# Editing a nanobody against a Planctomycetota Fe-S oxidoreductase

The target is an Fe-S oxidoreductase from Planctomycetota, with this sequence: MVGGCEESKRIRRKELRKVAEIYDWIDQQLASHGNLAGQCDACGRCCDFDTYDHRLYVTGPELMYLAAGLNVEKLRPMPSGRCPYNIDGKCSVYEYRFAGCRIFCCKGDVDFQSRLSEAVLKKLKSLCTELGIPYLYRDLASALNELSIG

The binder is a nanobody, which starts as: DVQLVESGGGLVQPGGSLRLSCAASGFTFRLAGMGWFRQAPGKEREFIGAILAVYGETYYAVSEKGRFTISRDNSKNTLYLQMNSLRPEDTAVYYCAAAKREPLDFDEPENYDYWGQGTLVTVSS

The site on the target includes a charged helix carrying K9, R12, R13 and E15, a largely nonpolar helix from G60 to G69, the loop that follows it, and the C-terminal tail. Numbering runs sequentially along each chain, without an antibody scheme.

Nobody has measured binding here, and every structure and outcome is a computed prediction. Each step edits the current lead, the best design so far, and is judged against it.

## G56R

Binder G56, in CDR2, only grazes target S148. Is predicted binding impaired by an arginine here?

Yes, it is impaired, and the starting design remains the current lead. The arginine forms a salt bridge and a hydrogen bond with target E146, but the pose shifts and binder R30 lets go of target N145. The new bonds probably do not repay that rearrangement.

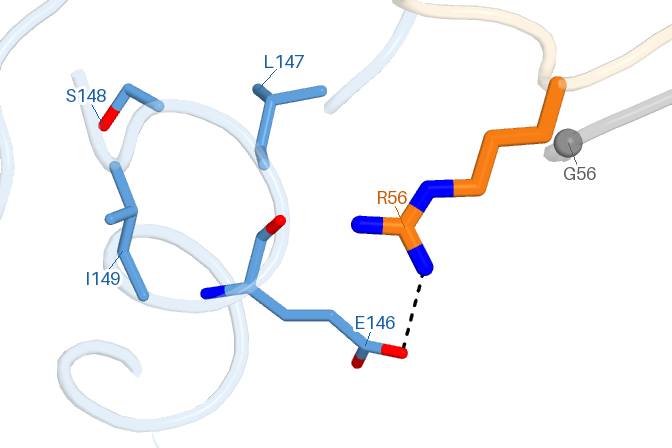
G56R, with the old residue in gray, the new one in orange and target E146 to I149 in blue. These views use one predicted model apiece and draw its polar contacts as dashes; some don't hold up in repeat predictions, and the text doesn't count them.

## R30Y and L104I

In CDR1, R30 hydrogen-bonds to the backbone of target N145, while in CDR3, L104 rests on target R12 and L16. In the model, do tyrosine at 30 and isoleucine at 104 tighten or loosen the complex?

They tighten it, and both are carried forward. The tyrosine bonds to the backbone of target L144 and lies against N145 and L147, while the isoleucine keeps leucine's partners. The ring may suit the tail, but either edit could be responsible.

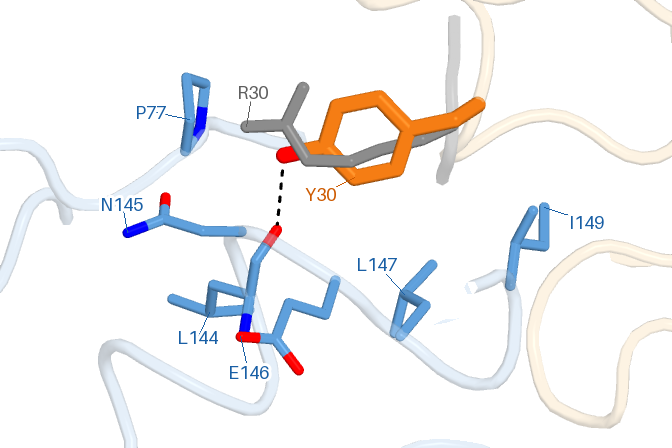
R30Y beside target P77, L144, N145 and L147.

## G56R with Y30 and I104 in place

Binder G56 still just brushes target S148. Would arginine likely compromise the binder's hold in this new setting?

Yes, the predicted hold weakens, and glycine stays. The arginine now bonds to the backbone of target L147, while binder Y30 loses its bond to target L144. Twice, then, a long side chain here seems to win tail contacts at the expense of binder position 30.

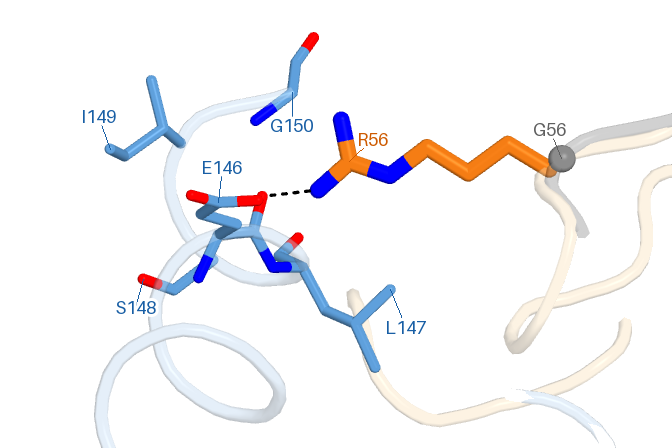
G56R beside target residues E146 to G150.

## Y30R and Y55F

Binder Y30 touches target L144, N145 and L147. In CDR2, Y55 lies among target R12, M64 and I133, hydrogen-bonding to E15 and the G60 backbone. What do you think: do arginine at 30 and phenylalanine at 55 push predicted affinity up or down?

Down, a long way, and neither is kept. The pose shifts, the arginine bonds to the backbone of target S148, and the phenylalanine retains only target R12 and M64. The missing hydroxyl at 55 is a natural suspect, though paired edits cannot establish that.

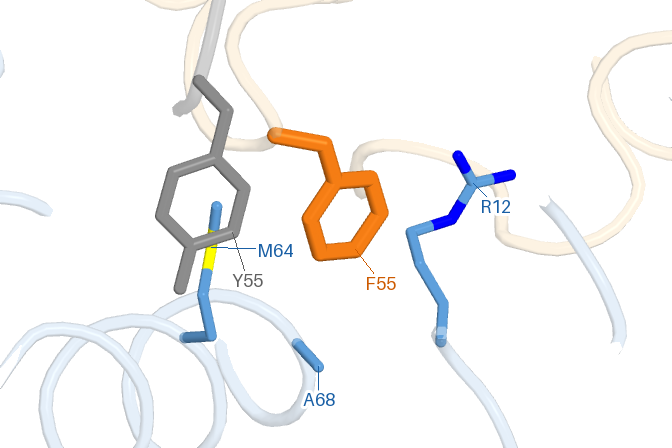
Y55F near target R12, M64 and A68, with the old binder laid onto the new pose.

## K100E

K100, in CDR3, touches target N71 and pairs backbone to backbone with V72. Is predicted binding impaired by reversing its charge?

Not at all; it is enhanced, and E100 joins the current lead. The glutamate makes a salt bridge with target K74, and its backbone now pairs with target L75. An acid probably suits this lysine-bearing loop better than another positive charge does.

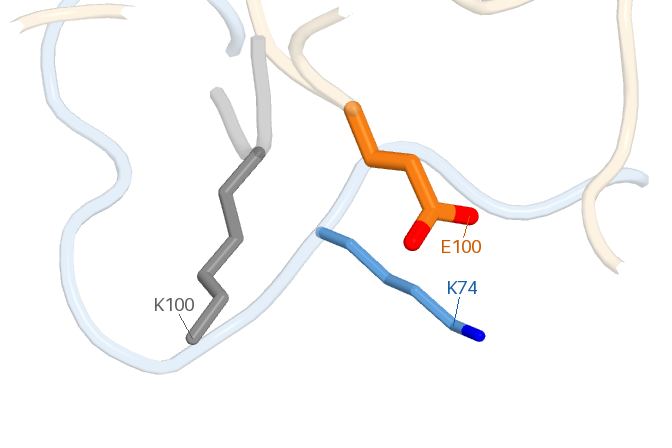
K100E and target K74, with the old binder laid onto the new pose.

## G56L and I104E

Binder G56 skims target S148, and binder I104 sits against target R12, L16 and A68. Do leucine at 56 and glutamate at 104 tighten or loosen the modelled complex?

They loosen it greatly, and both are dropped. The leucine reaches target S148 and G150, the glutamate touches target R13 and L16 without forming a salt bridge, and binder E57 loses its bridge to target R12. Bulk at 56, charge beside a nonpolar residue, or both may be to blame.

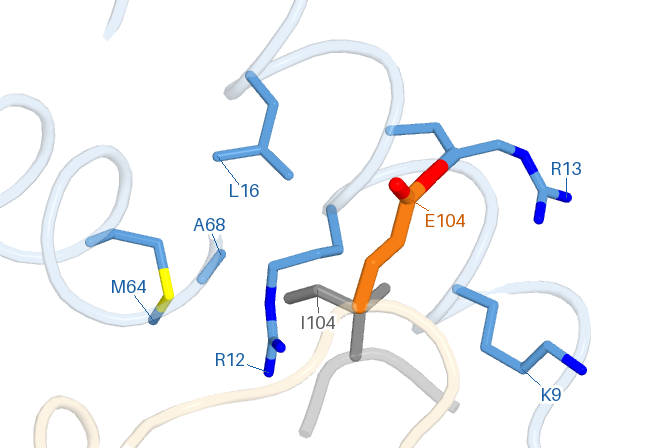
I104E among target R12, R13, L16 and A68.

## E102V

E102, in CDR3, lies on target M64 and A67, with a backbone bond to the latter. Would valine likely compromise the hold?

Unlikely; the hold is predicted to tighten, and V102 is kept. Valine preserves those contacts and adds target A68, plausibly because a nonpolar side chain matches this patch better than an acid. CDR1 also resettles, with F29 meeting target K74 and Y30 replacing L31 against target L75, so the gain may not be wholly local.

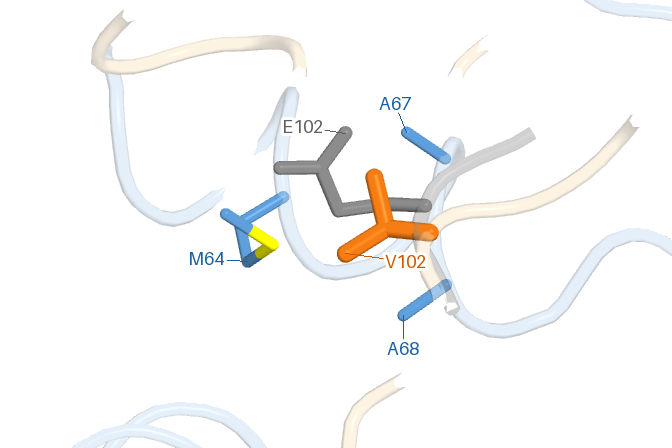
E102V against target M64, A67 and A68.

## D105Q

D105, in CDR3, forms a salt bridge with target R13. Which way would you expect glutamine to move the computed affinity?

Down, so aspartate stays. The neutral amide scarcely reaches target K9 and R13, and losing the charge pair is the likeliest cost.

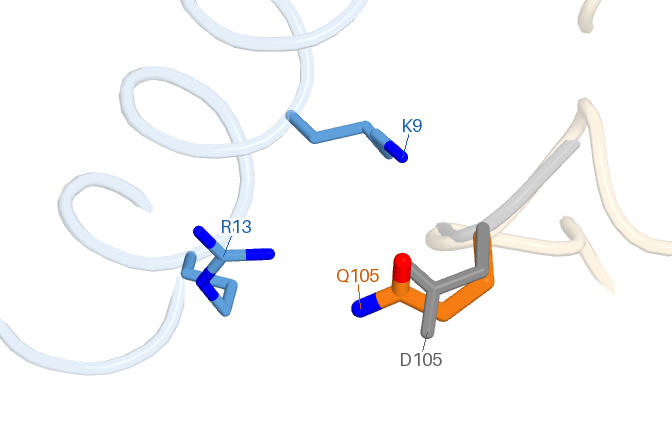
D105Q near target K9 and R13.

## I104Y

Binder I104 now nestles among target R12, R13, L16 and A68. Is predicted binding impaired by a tyrosine?

Yes, and the edit is set aside. Of those partners the ring keeps only L16, and binder E57 loses its salt bridge to target R12. The space seems too small for an aromatic side chain.

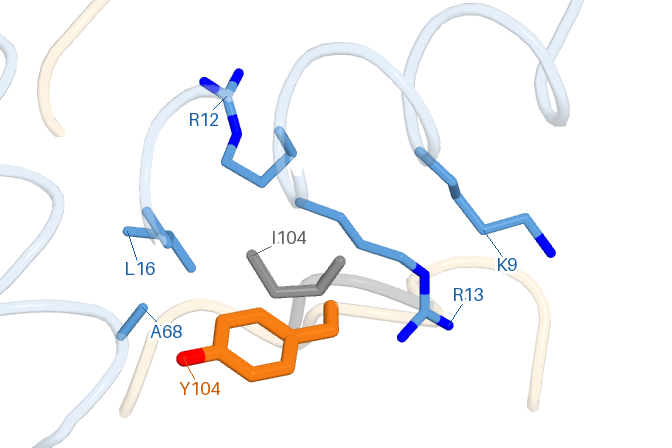
I104Y among target R12, R13, L16 and A68.

## Y30R

Binder Y30 now spans the target's L75 to P77 and its tail, bonding to the backbones of L75, L144 and N145. Does restoring arginine, by itself, tighten or loosen the modelled complex?

Neither; it is about the same, and Y30 stays. Arginine keeps the backbone pairing with target L75 and the packing against L75 and P77, but gives up the tail. Those tail contacts apparently matter less than they appear to, at least in this lead.

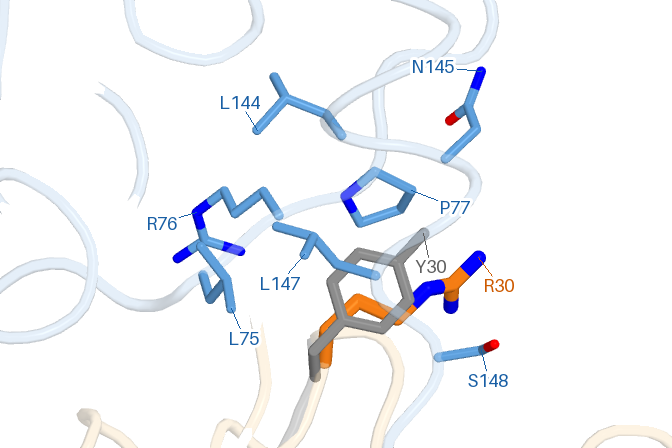
Y30R beside target L75, P77, L144 and N145.

## G33L

G33, in CDR1, makes only glancing contact with target I149. Would leucine likely compromise the hold?

Yes, severely in the prediction, so glycine remains. The leucine finds no stable partner on the target, and binder I104 loses target A68. These contacts hardly explain so large a drop; perhaps the bulk disturbs the binder's own loops.

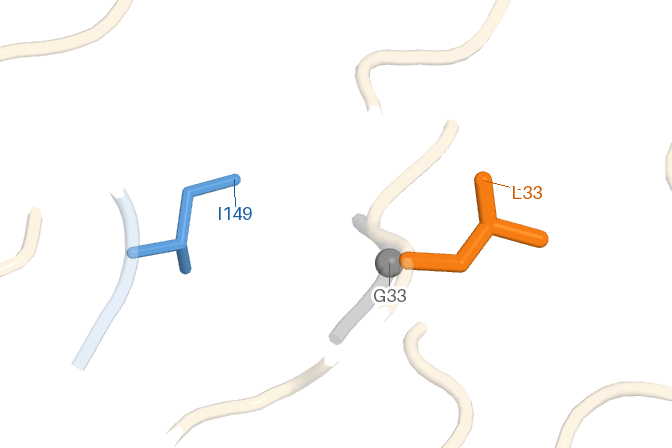
G33L and target I149.

## R101I

R101, in CDR3, leans on target L70 and hydrogen-bonds to its backbone. Would you say isoleucine sends predicted affinity up or down?

Sharply down, and arginine is retained. Isoleucine still touches target L70, but its side chain cannot donate a hydrogen bond. That loss probably contributes, as may binder Y55 parting from target P134 and L136.

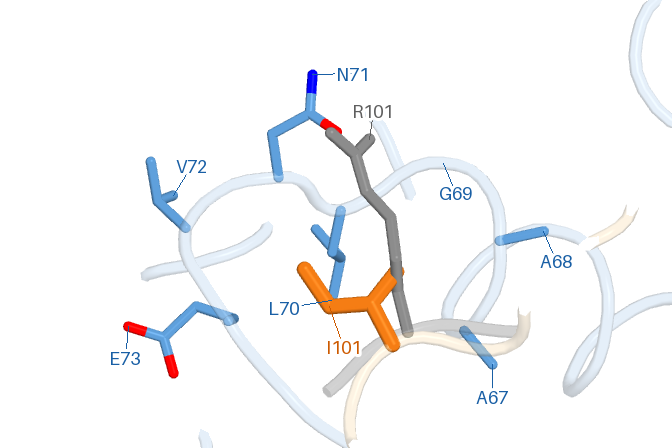
R101I along target residues A67 to E73.

## G33S and V54L

Binder G33 hardly meets target I149, while V54, in CDR2, sits on target G60, L63 and M64. Is predicted binding impaired by serine at 33 with leucine at 54?

No, it is roughly preserved, and the current lead stands. The serine has no lasting target contact, and the leucine trades target G60 for A67. Both modest enlargements seem tolerable, although opposing effects could be cancelling.

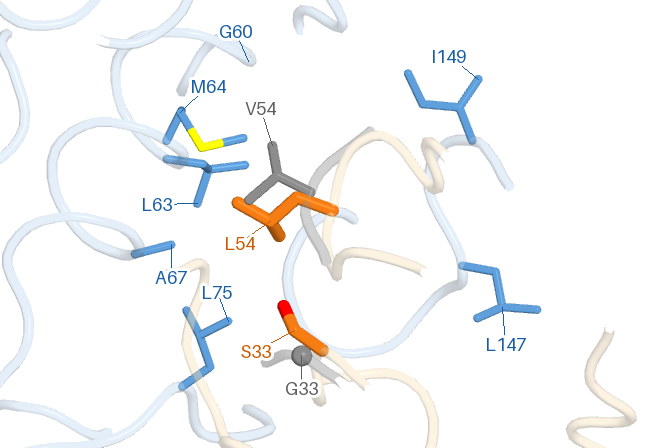
V54L and G33S with target G60, L63, M64, A67 and I149.

## A32L

A32, in CDR1, lightly brushes target L75 and I149. In the model, does leucine tighten or loosen the complex?

Neither to any clear degree, so alanine stays. Leucine does settle against target A67 and L75, and binder V54 gains a backbone bond to target S148. The contacts do not reveal why these additions bring no benefit.

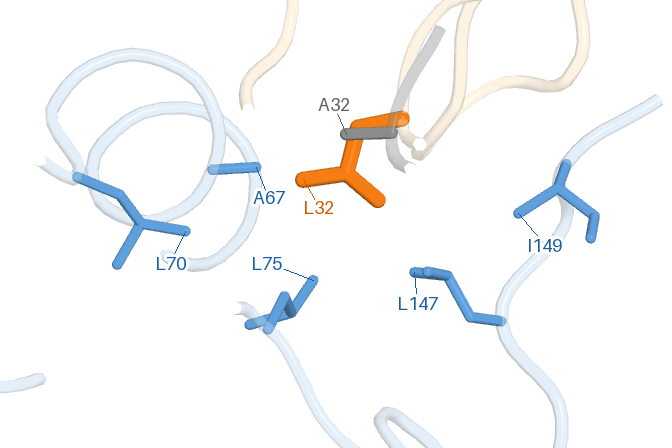
A32L near target A67, L75 and I149.

## I104T

Binder I104 contacts target R12, R13, L16 and A68. Would the smaller, more polar threonine likely compromise the hold?

Unlikely; the predicted hold stays about the same, and the current lead is unchanged. Threonine packs only against target R12, while new contacts appear elsewhere at the target's tail. This position seems to accept a smaller branched residue more readily than a large ring.

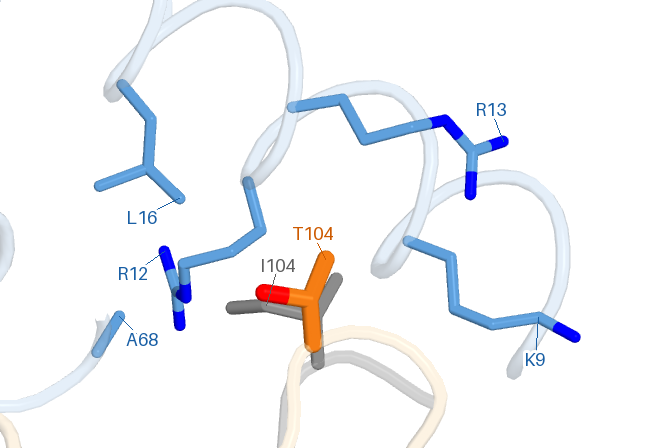
I104T among target R12, R13, L16 and A68.

## Y55F

Binder Y55 bonds to target E15 and the G60 backbone, with target R12, M64, P134 and L136 around it. What is your guess: does removing only its hydroxyl raise or lower computed affinity?

It lowers it greatly, and tyrosine stays. Phenylalanine loses both hydrogen bonds and touches only target G60 and L136. With the edit now isolated, we can infer that the hydroxyl anchors the ring between the two helices.

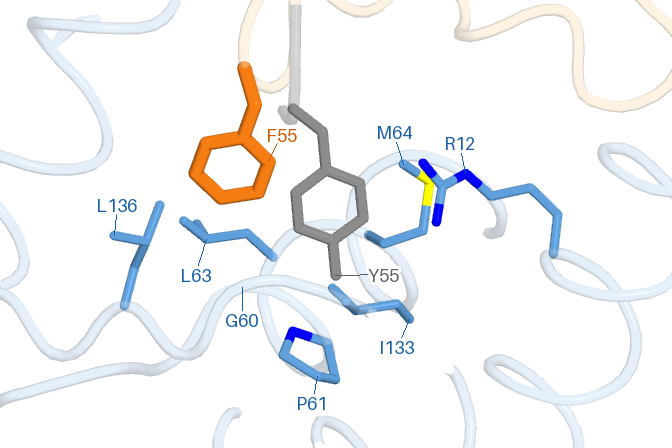
Y55F among target R12, G60, M64 and L136.

## L31H

L31, in CDR1, now only skirts target I149 and G150. Is predicted binding impaired by histidine?

Yes, it is, and leucine is retained. Histidine makes similarly faint contact with target I149, but binder Y30 loses its backbone bond to target L75. The leucine may therefore help indirectly, by shaping CDR1.

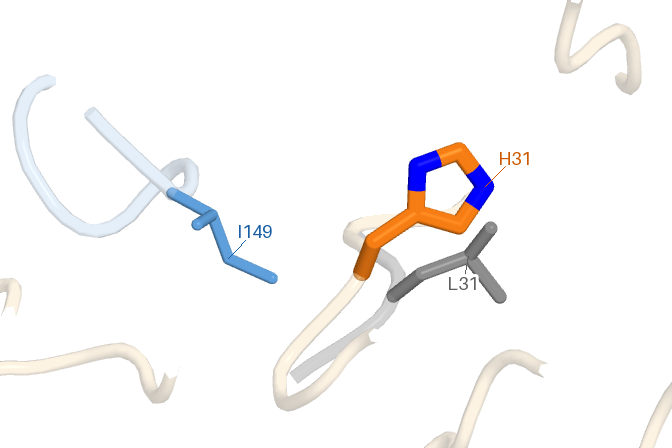
L31H and target I149.

## Y55V and Y59L

Binder Y55 links target E15 and G60 through hydrogen bonds, and Y59, also in CDR2, rests on target S8. Do valine at 55 and leucine at 59 tighten or loosen the modelled complex?

They loosen it drastically, and neither is adopted. The valine touches only target R12, the leucine scarcely reaches target S8, and binder E57 loses its salt bridge. Given Y55F, losing Y55 could be enough, so the share due to Y59L is unknown.

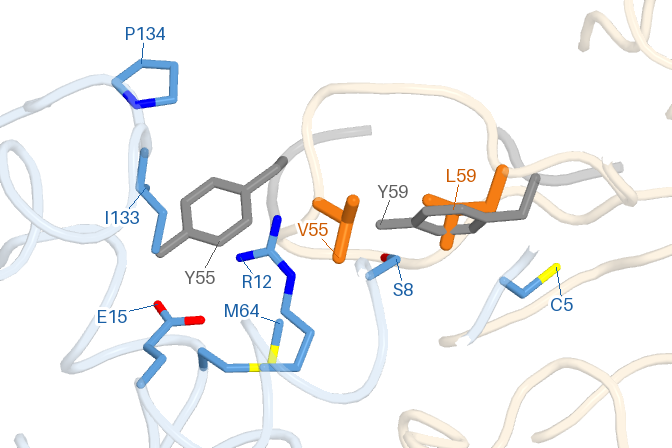
Y55V and Y59L with target S8, R12, E15 and M64.

## The resulting design

The best design carries R30Y, K100E, E102V and L104I. It is predicted to bind far better than the start, with a confidently modelled interface.

Its sequence is: DVQLVESGGGLVQPGGSLRLSCAASGFTFYLAGMGWFRQAPGKEREFIGAILAVYGETYYAVSEKGRFTISRDNSKNTLYLQMNSLRPEDTAVYYCAAAERVPIDFDEPENYDYWGQGTLVTVSS

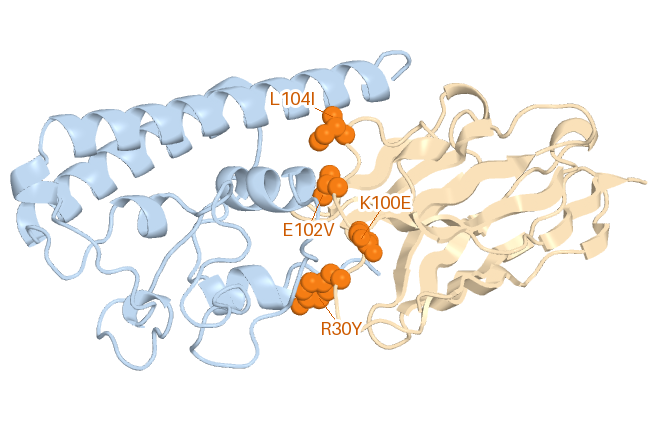
The whole complex, with the target in pale blue, the binder in pale orange and side chains that differ from the start as orange spheres.

## What does this target want from a binder?

The predictions favor two polar anchors on the binder: tyrosine at 55, bonding to target E15 and G60, and arginine at 101, bonding to the backbone of target L70. Nonpolar replacements are very costly at both.

They also favor a CDR3 matched to the local chemistry: acids at 100 and 105 facing target K74 and R13, a small nonpolar residue at 102 on target M64, A67 and A68, and a compact side chain at 104. Binder position 30 accepts tyrosine or arginine, each pairing with the backbone of target L75, and leucine is preferred to histidine at 31.

The modelled results argue against bulky replacements for binder G33 and G56 and against a large ring at 104. A residue with little target contact is not necessarily free to change, and extra contacts alone do not ensure tighter predicted binding.